Substitutions in a minibinder against a Brachybacterium acetyltransferase

Target, a Brachybacterium acetyltransferase (possibly a single domain of it): MSDPRDPRPSQRPGWAPFLTPGTRVVVRHAIDREASPGGESMTDALGTVVAADADTITIMTRRGEVSVLRGLVLATKEVPPAPVRRHRDDPR

Starting binder: SFEELEKKSRILLIRIYKRLIKEDPDIDNDEIAEKLMKLANREFEPEIRRLARENGVDEQELLILFWIVTTEMIEEILEKLAEEQ

The two are predicted to dock like this:
Amino acid sequence: MSDPRDPRPSQRPGWAPFLTPGTRVVVRHAIDREASPGGESMTDALGTVVAADADTITIMTRRGEVSVLRGLVLATKEVPPAPVRRHRDDPR
Amino acid sequence: SFEELEKKSRILLIRIYKRLIKEDPDIDNDEIAEKLMKLANREFEPEIRRLARENGVDEQELLILFWIVTTEMIEEILEKLAEEQ
């Protein structure tokens, strides 16, 4: 049985320690299949955490803020910053 | 097999990445990532669920594994294709 303080993600993905304001993440979470436009049972939110309450994680995405109940989180990971051109910048 | 689905997803995601850039040169990488993740979920979720059932593996666990793989794949596509220009 895993200790809740163990960083391994297999038990409680919605309580992962990196889910704190300022962290860029992708979160997969459950949604109501019957209420979803395409019949999906889950969806992903990509963005930066802007609030982390006891029950809720709020992520700023391109489409606006998305609030997810921690108990509905199925998986999450930190993601790198969006890529920039590294090797082929135009000279000025 | 899982490996076959992984290979199919890479081919599809690269093709759609190139189409998105052609259709909207101003699209940013976060929007591309969102669209590619949605596509991968829609296209492959039923096949991953079927594969899990056929092999006696928990469906949720296999879906999460595939999601990790495709998310990393999308990150690689965004990084590498930006470099190629």

All structures here are computed models, and the binding effects estimated from them have not been tested by experiment.

Trial 1. The starting binder is the first parent, the design each trial must beat. Its E61, in helix 3, makes no lasting contact with the target. What does E61D do? Prediction: Binding is essentially unchanged. Aspartate keeps the charge and also stays clear of the target, so the shorter chain probably has nothing to gain or lose.

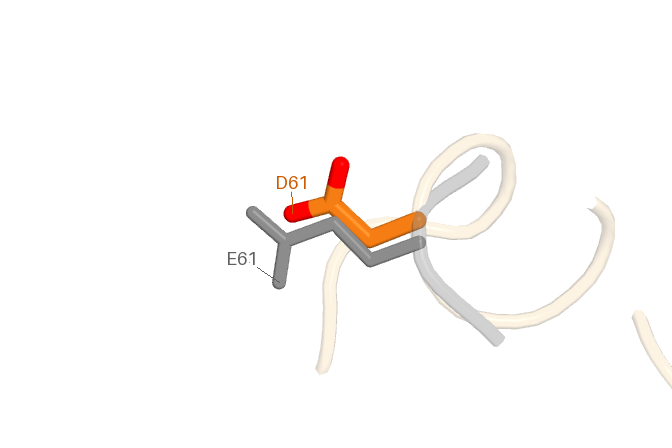
E61D, with no target residue near enough to draw; close-ups show the old side chain in gray, the new in orange and target residues in blue. Dashes in these pictures mark polar contacts in a single prediction; the text follows the consensus of the predictions, so the two can differ.

Trial 2. Binder I68, in helix 3, has no consistent partner on the target. How does I68F fare? Prediction: The substitution is predicted to improve binding. Phenylalanine rests against target strand residues A75 and K77. Its ring likely reaches a surface that isoleucine cannot, covering the alanine methyl and the nonpolar part of the lysine. I68F is carried forward in the new parent.

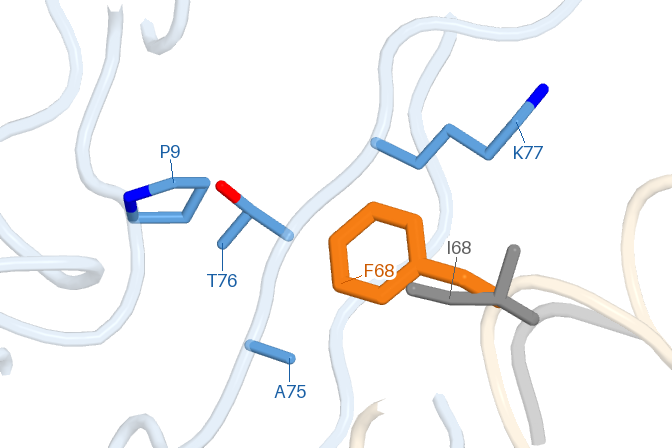
I68F with target P9, A75, T76 and K77.

Trial 3. In helix 2, binder N29 hydrogen-bonds to target R85 and the backbone of target P83. What follows from N29E? Prediction: Binding is predicted to improve. Glutamate gives up those bonds but lies along R85 and forms a salt bridge with it. A charged partner appears to suit this loop arginine better than a neutral amide. The parent now carries N29E/I68F.

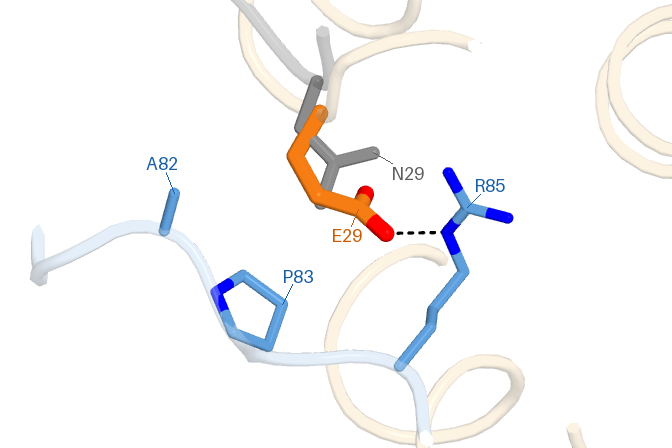
N29E with target A82, P83 and R85.

Trial 4. Binder Q60, in helix 3, only grazes target M42. Does Q60F change anything? Prediction: Binding stays about level, and the parent is retained. The ring does meet target L74, but this nonpolar contact may be too peripheral to matter.

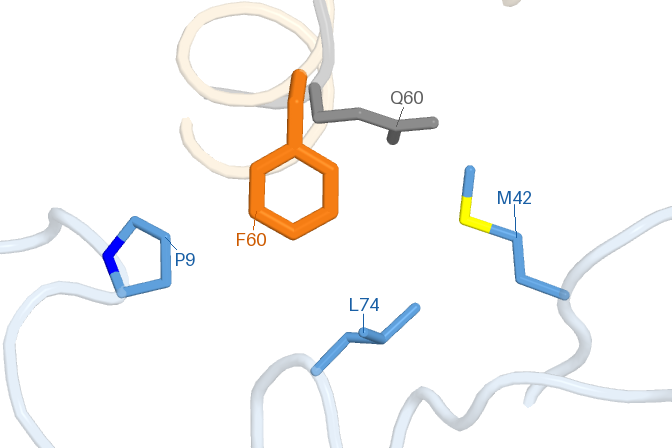
Q60F with target P9, M42 and L74.

Trial 5. Binder L78, late in helix 3, leans against target P83. What is the effect of L78Q? Prediction: There is little difference, so leucine stays. Glutamine also contacts P83, suggesting that its methylene groups can stand in for leucine beside the proline ring.

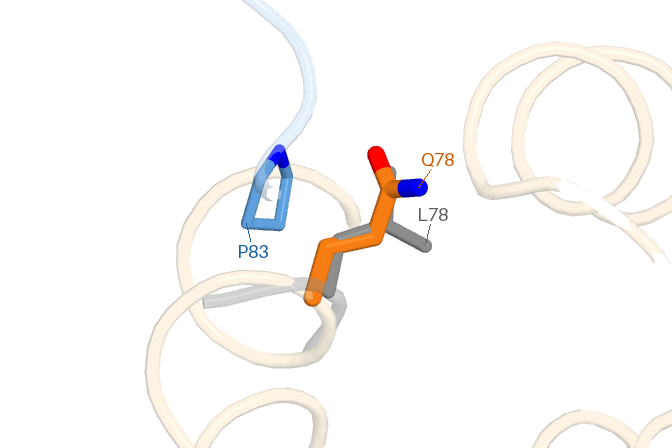
L78Q with target P83.

Trial 6. Binder E29 lies along target R85 and forms a salt bridge with it. What happens with E29D? Prediction: The change is predicted to impair binding. Aspartate holds no lasting target contact, and binder I21 also loses R85, although binder D30 picks up target L46. The charge is the same, so the likely problem is a chain too short to reach the arginine.

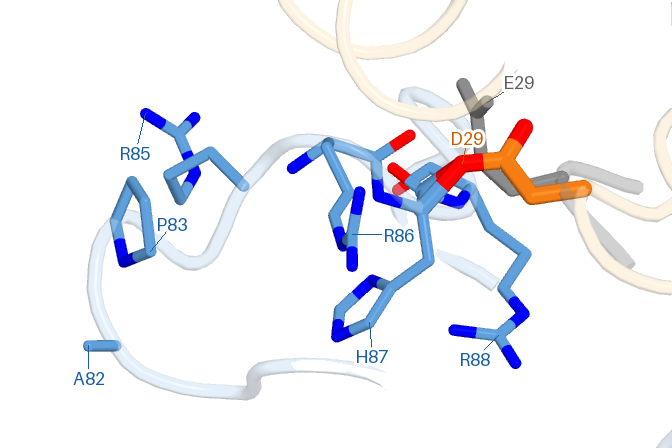
E29D with target A82, P83, R85, R86, H87 and R88.

Trial 7. Binder L63, in helix 3, brushes target R28 and M42. How does L63I compare? Prediction: Binding is much the same, and the substitution is not kept. Isoleucine only skims R28. With such light contact, the branching of the side chain probably counts for little.

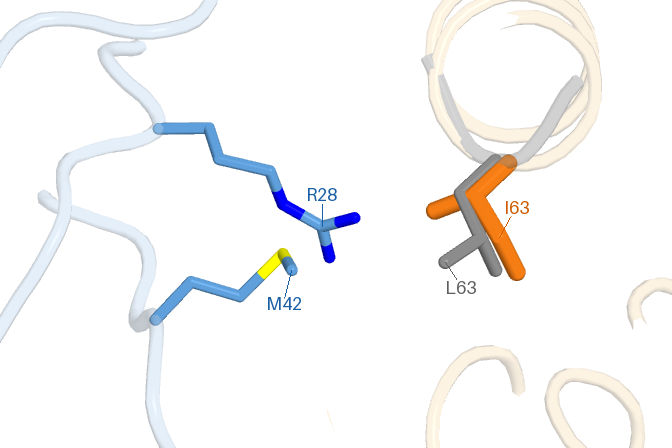
L63I with target R28 and M42.

Trial 8. Binder W67, in helix 3, sits against target V26, R28, D44, A75, T76 and K77, and hydrogen-bonds to D44. What does W67N do? Prediction: It is predicted to impair binding severely. The model finds no reliable bound arrangement, so no new contacts can be described. A small amide presumably cannot replace the broad indole that spans these strands.

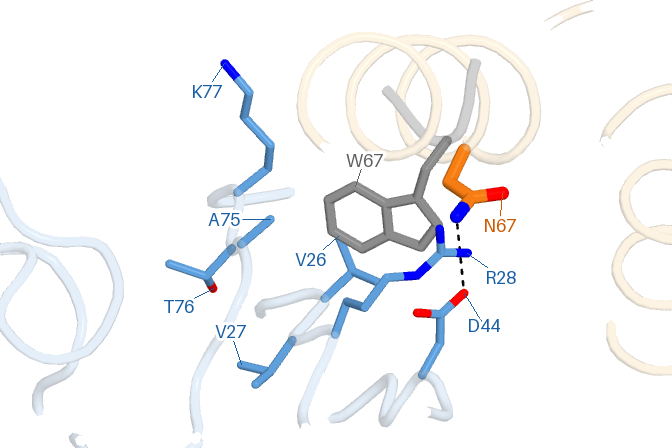
W67N with target V26, V27, R28, D44, A75, T76 and K77.

Trial 9. Binder L65, in helix 3, makes glancing contact with target P7. What comes of L65V? Prediction: No appreciable change results, and the parent stands. The smaller valine has no regular target contact, which suggests that touching P7 contributes little.

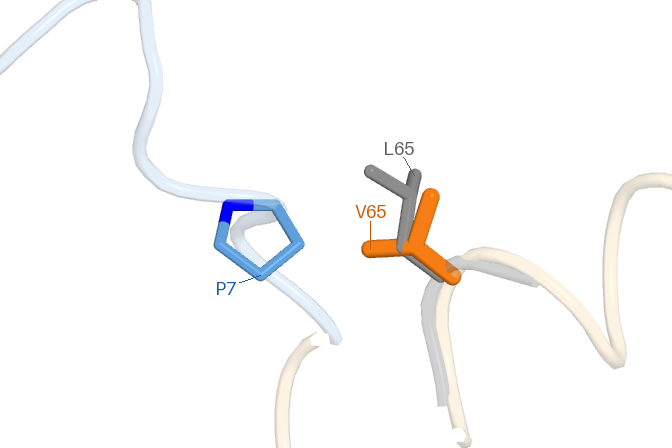
L65V with target P7.

Trial 10. At the end of helix 3, binder E84 just reaches target R86. How does the charge reversal E84R fare? Prediction: Binding is about the same, so glutamate remains. The new arginine does not settle against the target and can probably point into solvent, away from like charges.

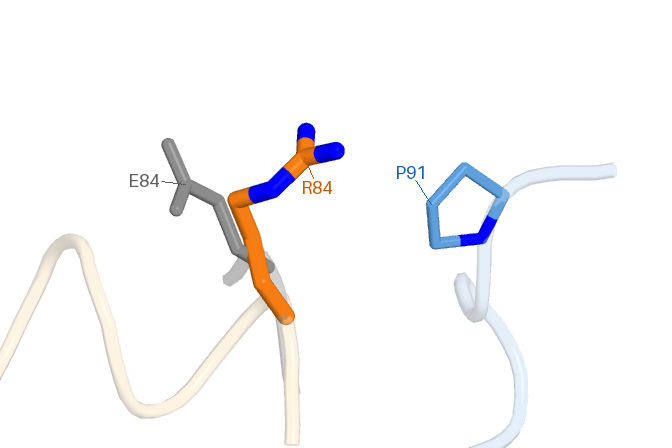
E84R with target P91.

Trial 11. Binder E29 pairs with target R85. What does the charge reversal E29R do? Prediction: Impaired binding is predicted. Arginine merely brushes target P83, the salt bridge disappears, and binder L78 and A82 lose contact with P83, while binder D30 gains target L46. Repulsion from R85 may displace this target loop.

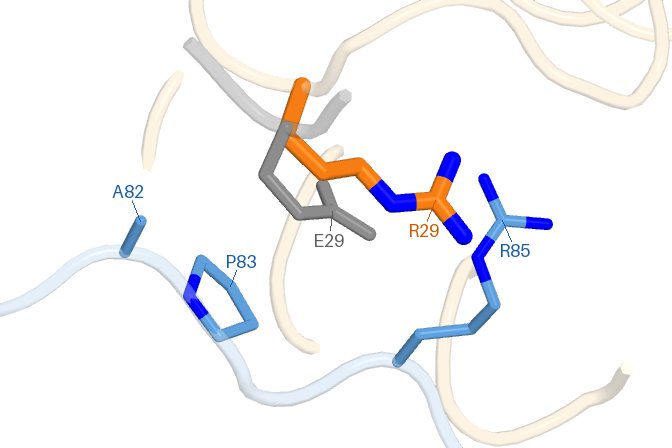
E29R with target A82, P83 and R85.

Trial 12. Binder F68 covers target A75 and K77. What is the result of F68P? Prediction: The substitution is predicted to impair binding. Proline makes no lasting target contact, and binder E75 loses touch with target V79. Removing the ring likely costs packing, and proline, which lacks a backbone NH, may also distort helix 3.

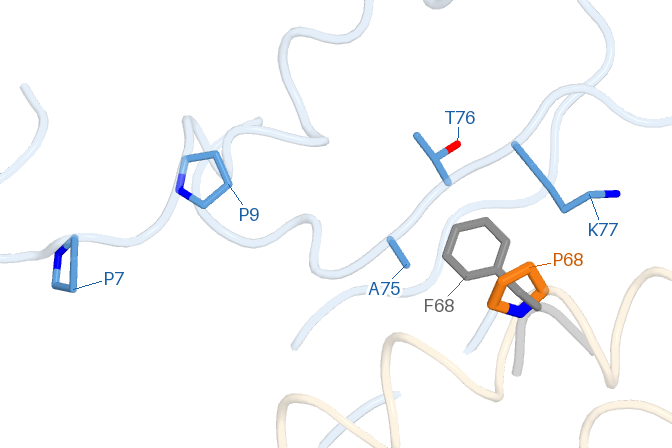
F68P with target P7, P9, A75, T76 and K77.

Trial 13. Binder L78 rests on target P83. How does L78D turn out? Prediction: Binding is predicted to be impaired. Aspartate still contacts P83 and binder D30 gains target L46, so the contacts do not explain the decline. Since glutamine is tolerated, the cause may be a charge beside the nonpolar proline, or aspartate's poor fit in helices.

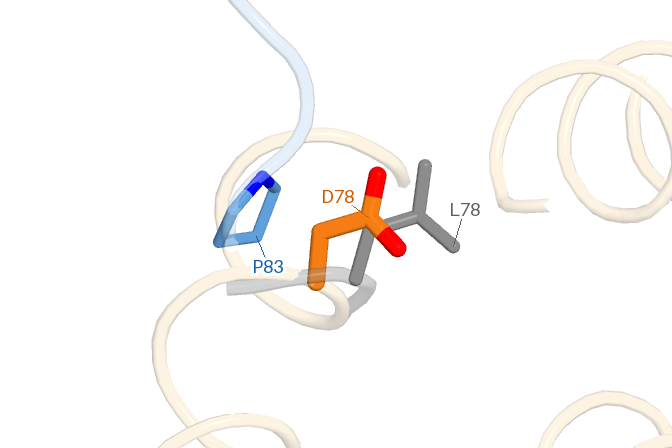
L78D with target P83.

Trial 14. Binder W67 spans the target strands and hydrogen-bonds to target D44. What happens with W67M? Prediction: This is predicted to impair binding greatly. Methionine keeps target V26, R28 and A75 but loses D44, T76 and K77. Nearby contacts shift too: binder E34 leaves target R62 and binder F68 leaves A75, while binder D28, L63 and T71 engage target R62, M42 and K77, respectively. Nonpolar character alone seems insufficient without the indole's breadth and hydrogen-bond donor.

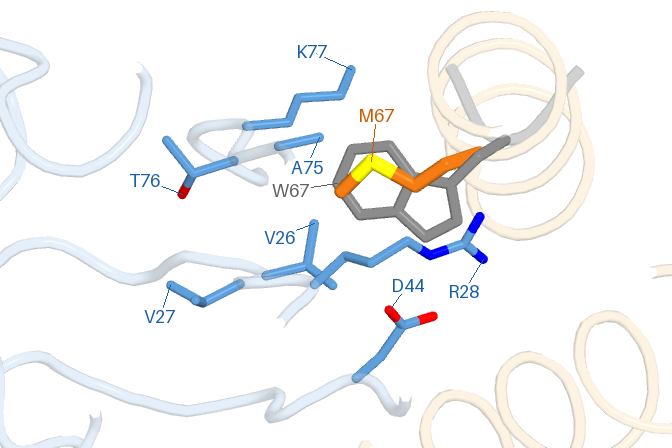
W67M with target V26, V27, R28, D44, A75, T76 and K77.

Trial 15. Binder E84 has marginal contact with target R86. What does E84T do? Prediction: Binding is effectively unaltered, and the parent is kept. Threonine, like arginine before it, finds no regular partner, so this helix end appears indifferent to charge.

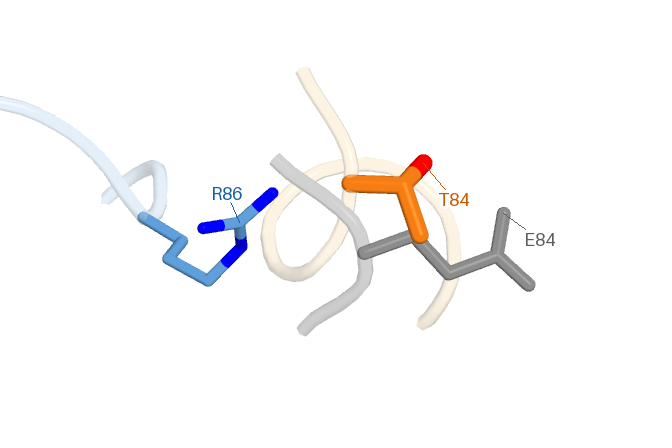
E84T with target R86.

Trial 16. Binder E72, in helix 3, forms a salt bridge with target K77. What follows from E72D? Prediction: Binding holds roughly steady, and glutamate is retained. Aspartate preserves the bridge, and binder T71 adds a hydrogen bond to K77. Unlike at binder position 29, the shorter acid still reaches, perhaps because the flexible lysine adjusts.

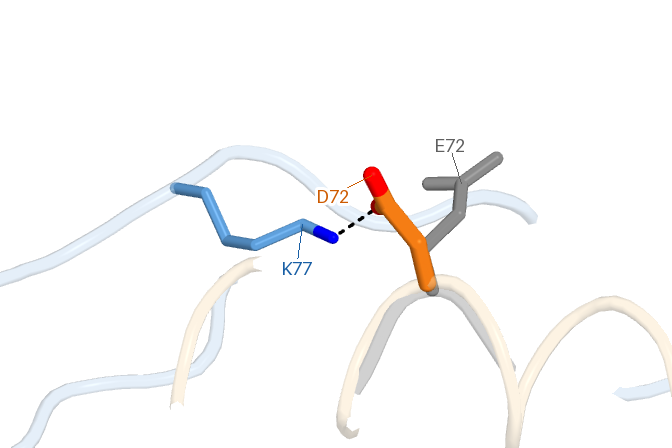
E72D with target K77.

Trial 17. Binder W67 contacts the target patch around V26, R28 and A75 and bonds to target D44. How does W67H fare? Prediction: A large impairment of binding is predicted. Histidine touches and hydrogen-bonds to R28 but loses the rest of the patch, including D44. Although aromatic and able to donate a hydrogen bond, it is probably too small to span the site.

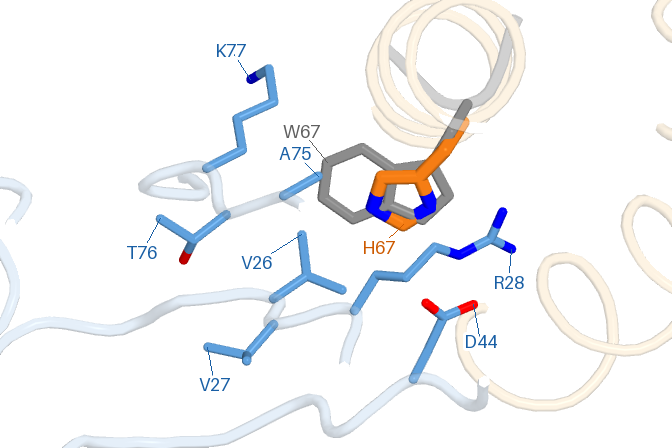
W67H with target V26, V27, R28, D44, A75, T76 and K77.

Trial 18. Binder E29 both lies against target R85 and pairs with its charge. What is the effect of E29L? Prediction: It is predicted to impair binding sharply. Leucine contacts target P83 and R85 but cannot form a salt bridge; binder I21 loses R85, while binder T71 gains target K77. Packing apparently cannot replace the charge pair, though the contacts do not explain why leucine fares even worse than aspartate or arginine.

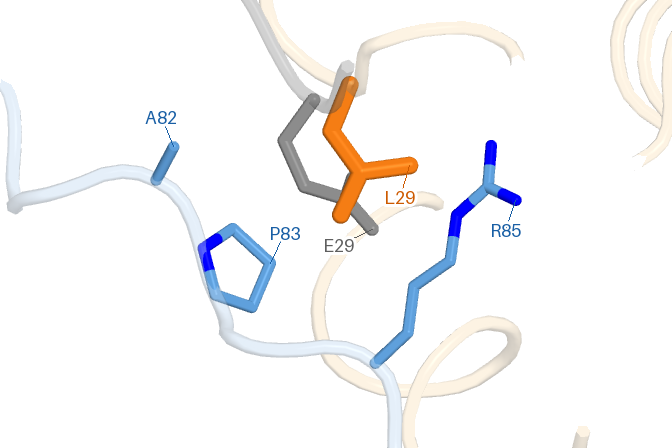
E29L with target A82, P83 and R85.

The best design carries N29E/I68F. It is predicted to bind far better than the starting binder, and its interface is modelled with confidence.

Final binder: SFEELEKKSRILLIRIYKRLIKEDPDIDEDEIAEKLMKLANREFEPEIRRLARENGVDEQELLILFWFVTTEMIEEILEKLAEEQ

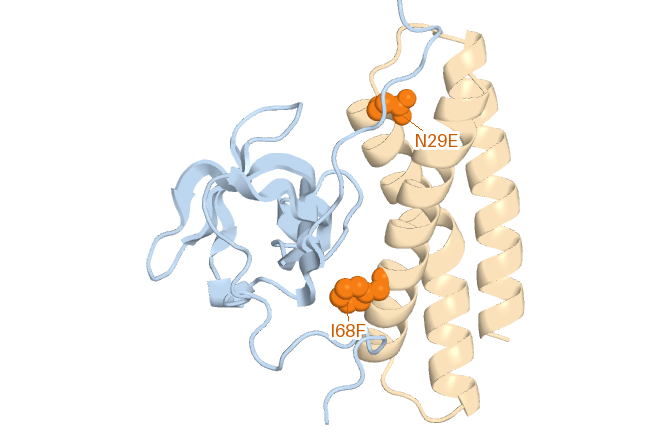
The final complex, with the target in pale blue, the binder in pale orange and the side chains changed from the start as orange spheres.

What does this target want from a binder? The predictions favor tryptophan at binder position 67, covering the target strands from V26 and R28 to A75 and K77 while hydrogen-bonding to D44. Beside it, they favor phenylalanine at 68, over target A75 and K77. At binder position 29 they favor glutamate, which has both the charge and the length to pair with target R85. Binder position 78 accepts leucine or glutamine against target P83, and 72 accepts either acid opposite target K77.

Other contacts in the final model go untested by substitution. Binder D30, E31, E34 and E75 form salt bridges among target R24, R62, R63 and K77. Binder M37 and I64 supply nonpolar packing, binder N41 hydrogen-bonds to target R28 and D44, and the backbone of binder P25 and I27 holds target R85.

The predictions argue most strongly against smaller side chains at binder position 67 and leucine at 29, and also against aspartate or arginine at 29, proline at 68 and aspartate at 78. The substitutions tried at binder positions 60, 61, 63, 65 and 84 make little predicted difference.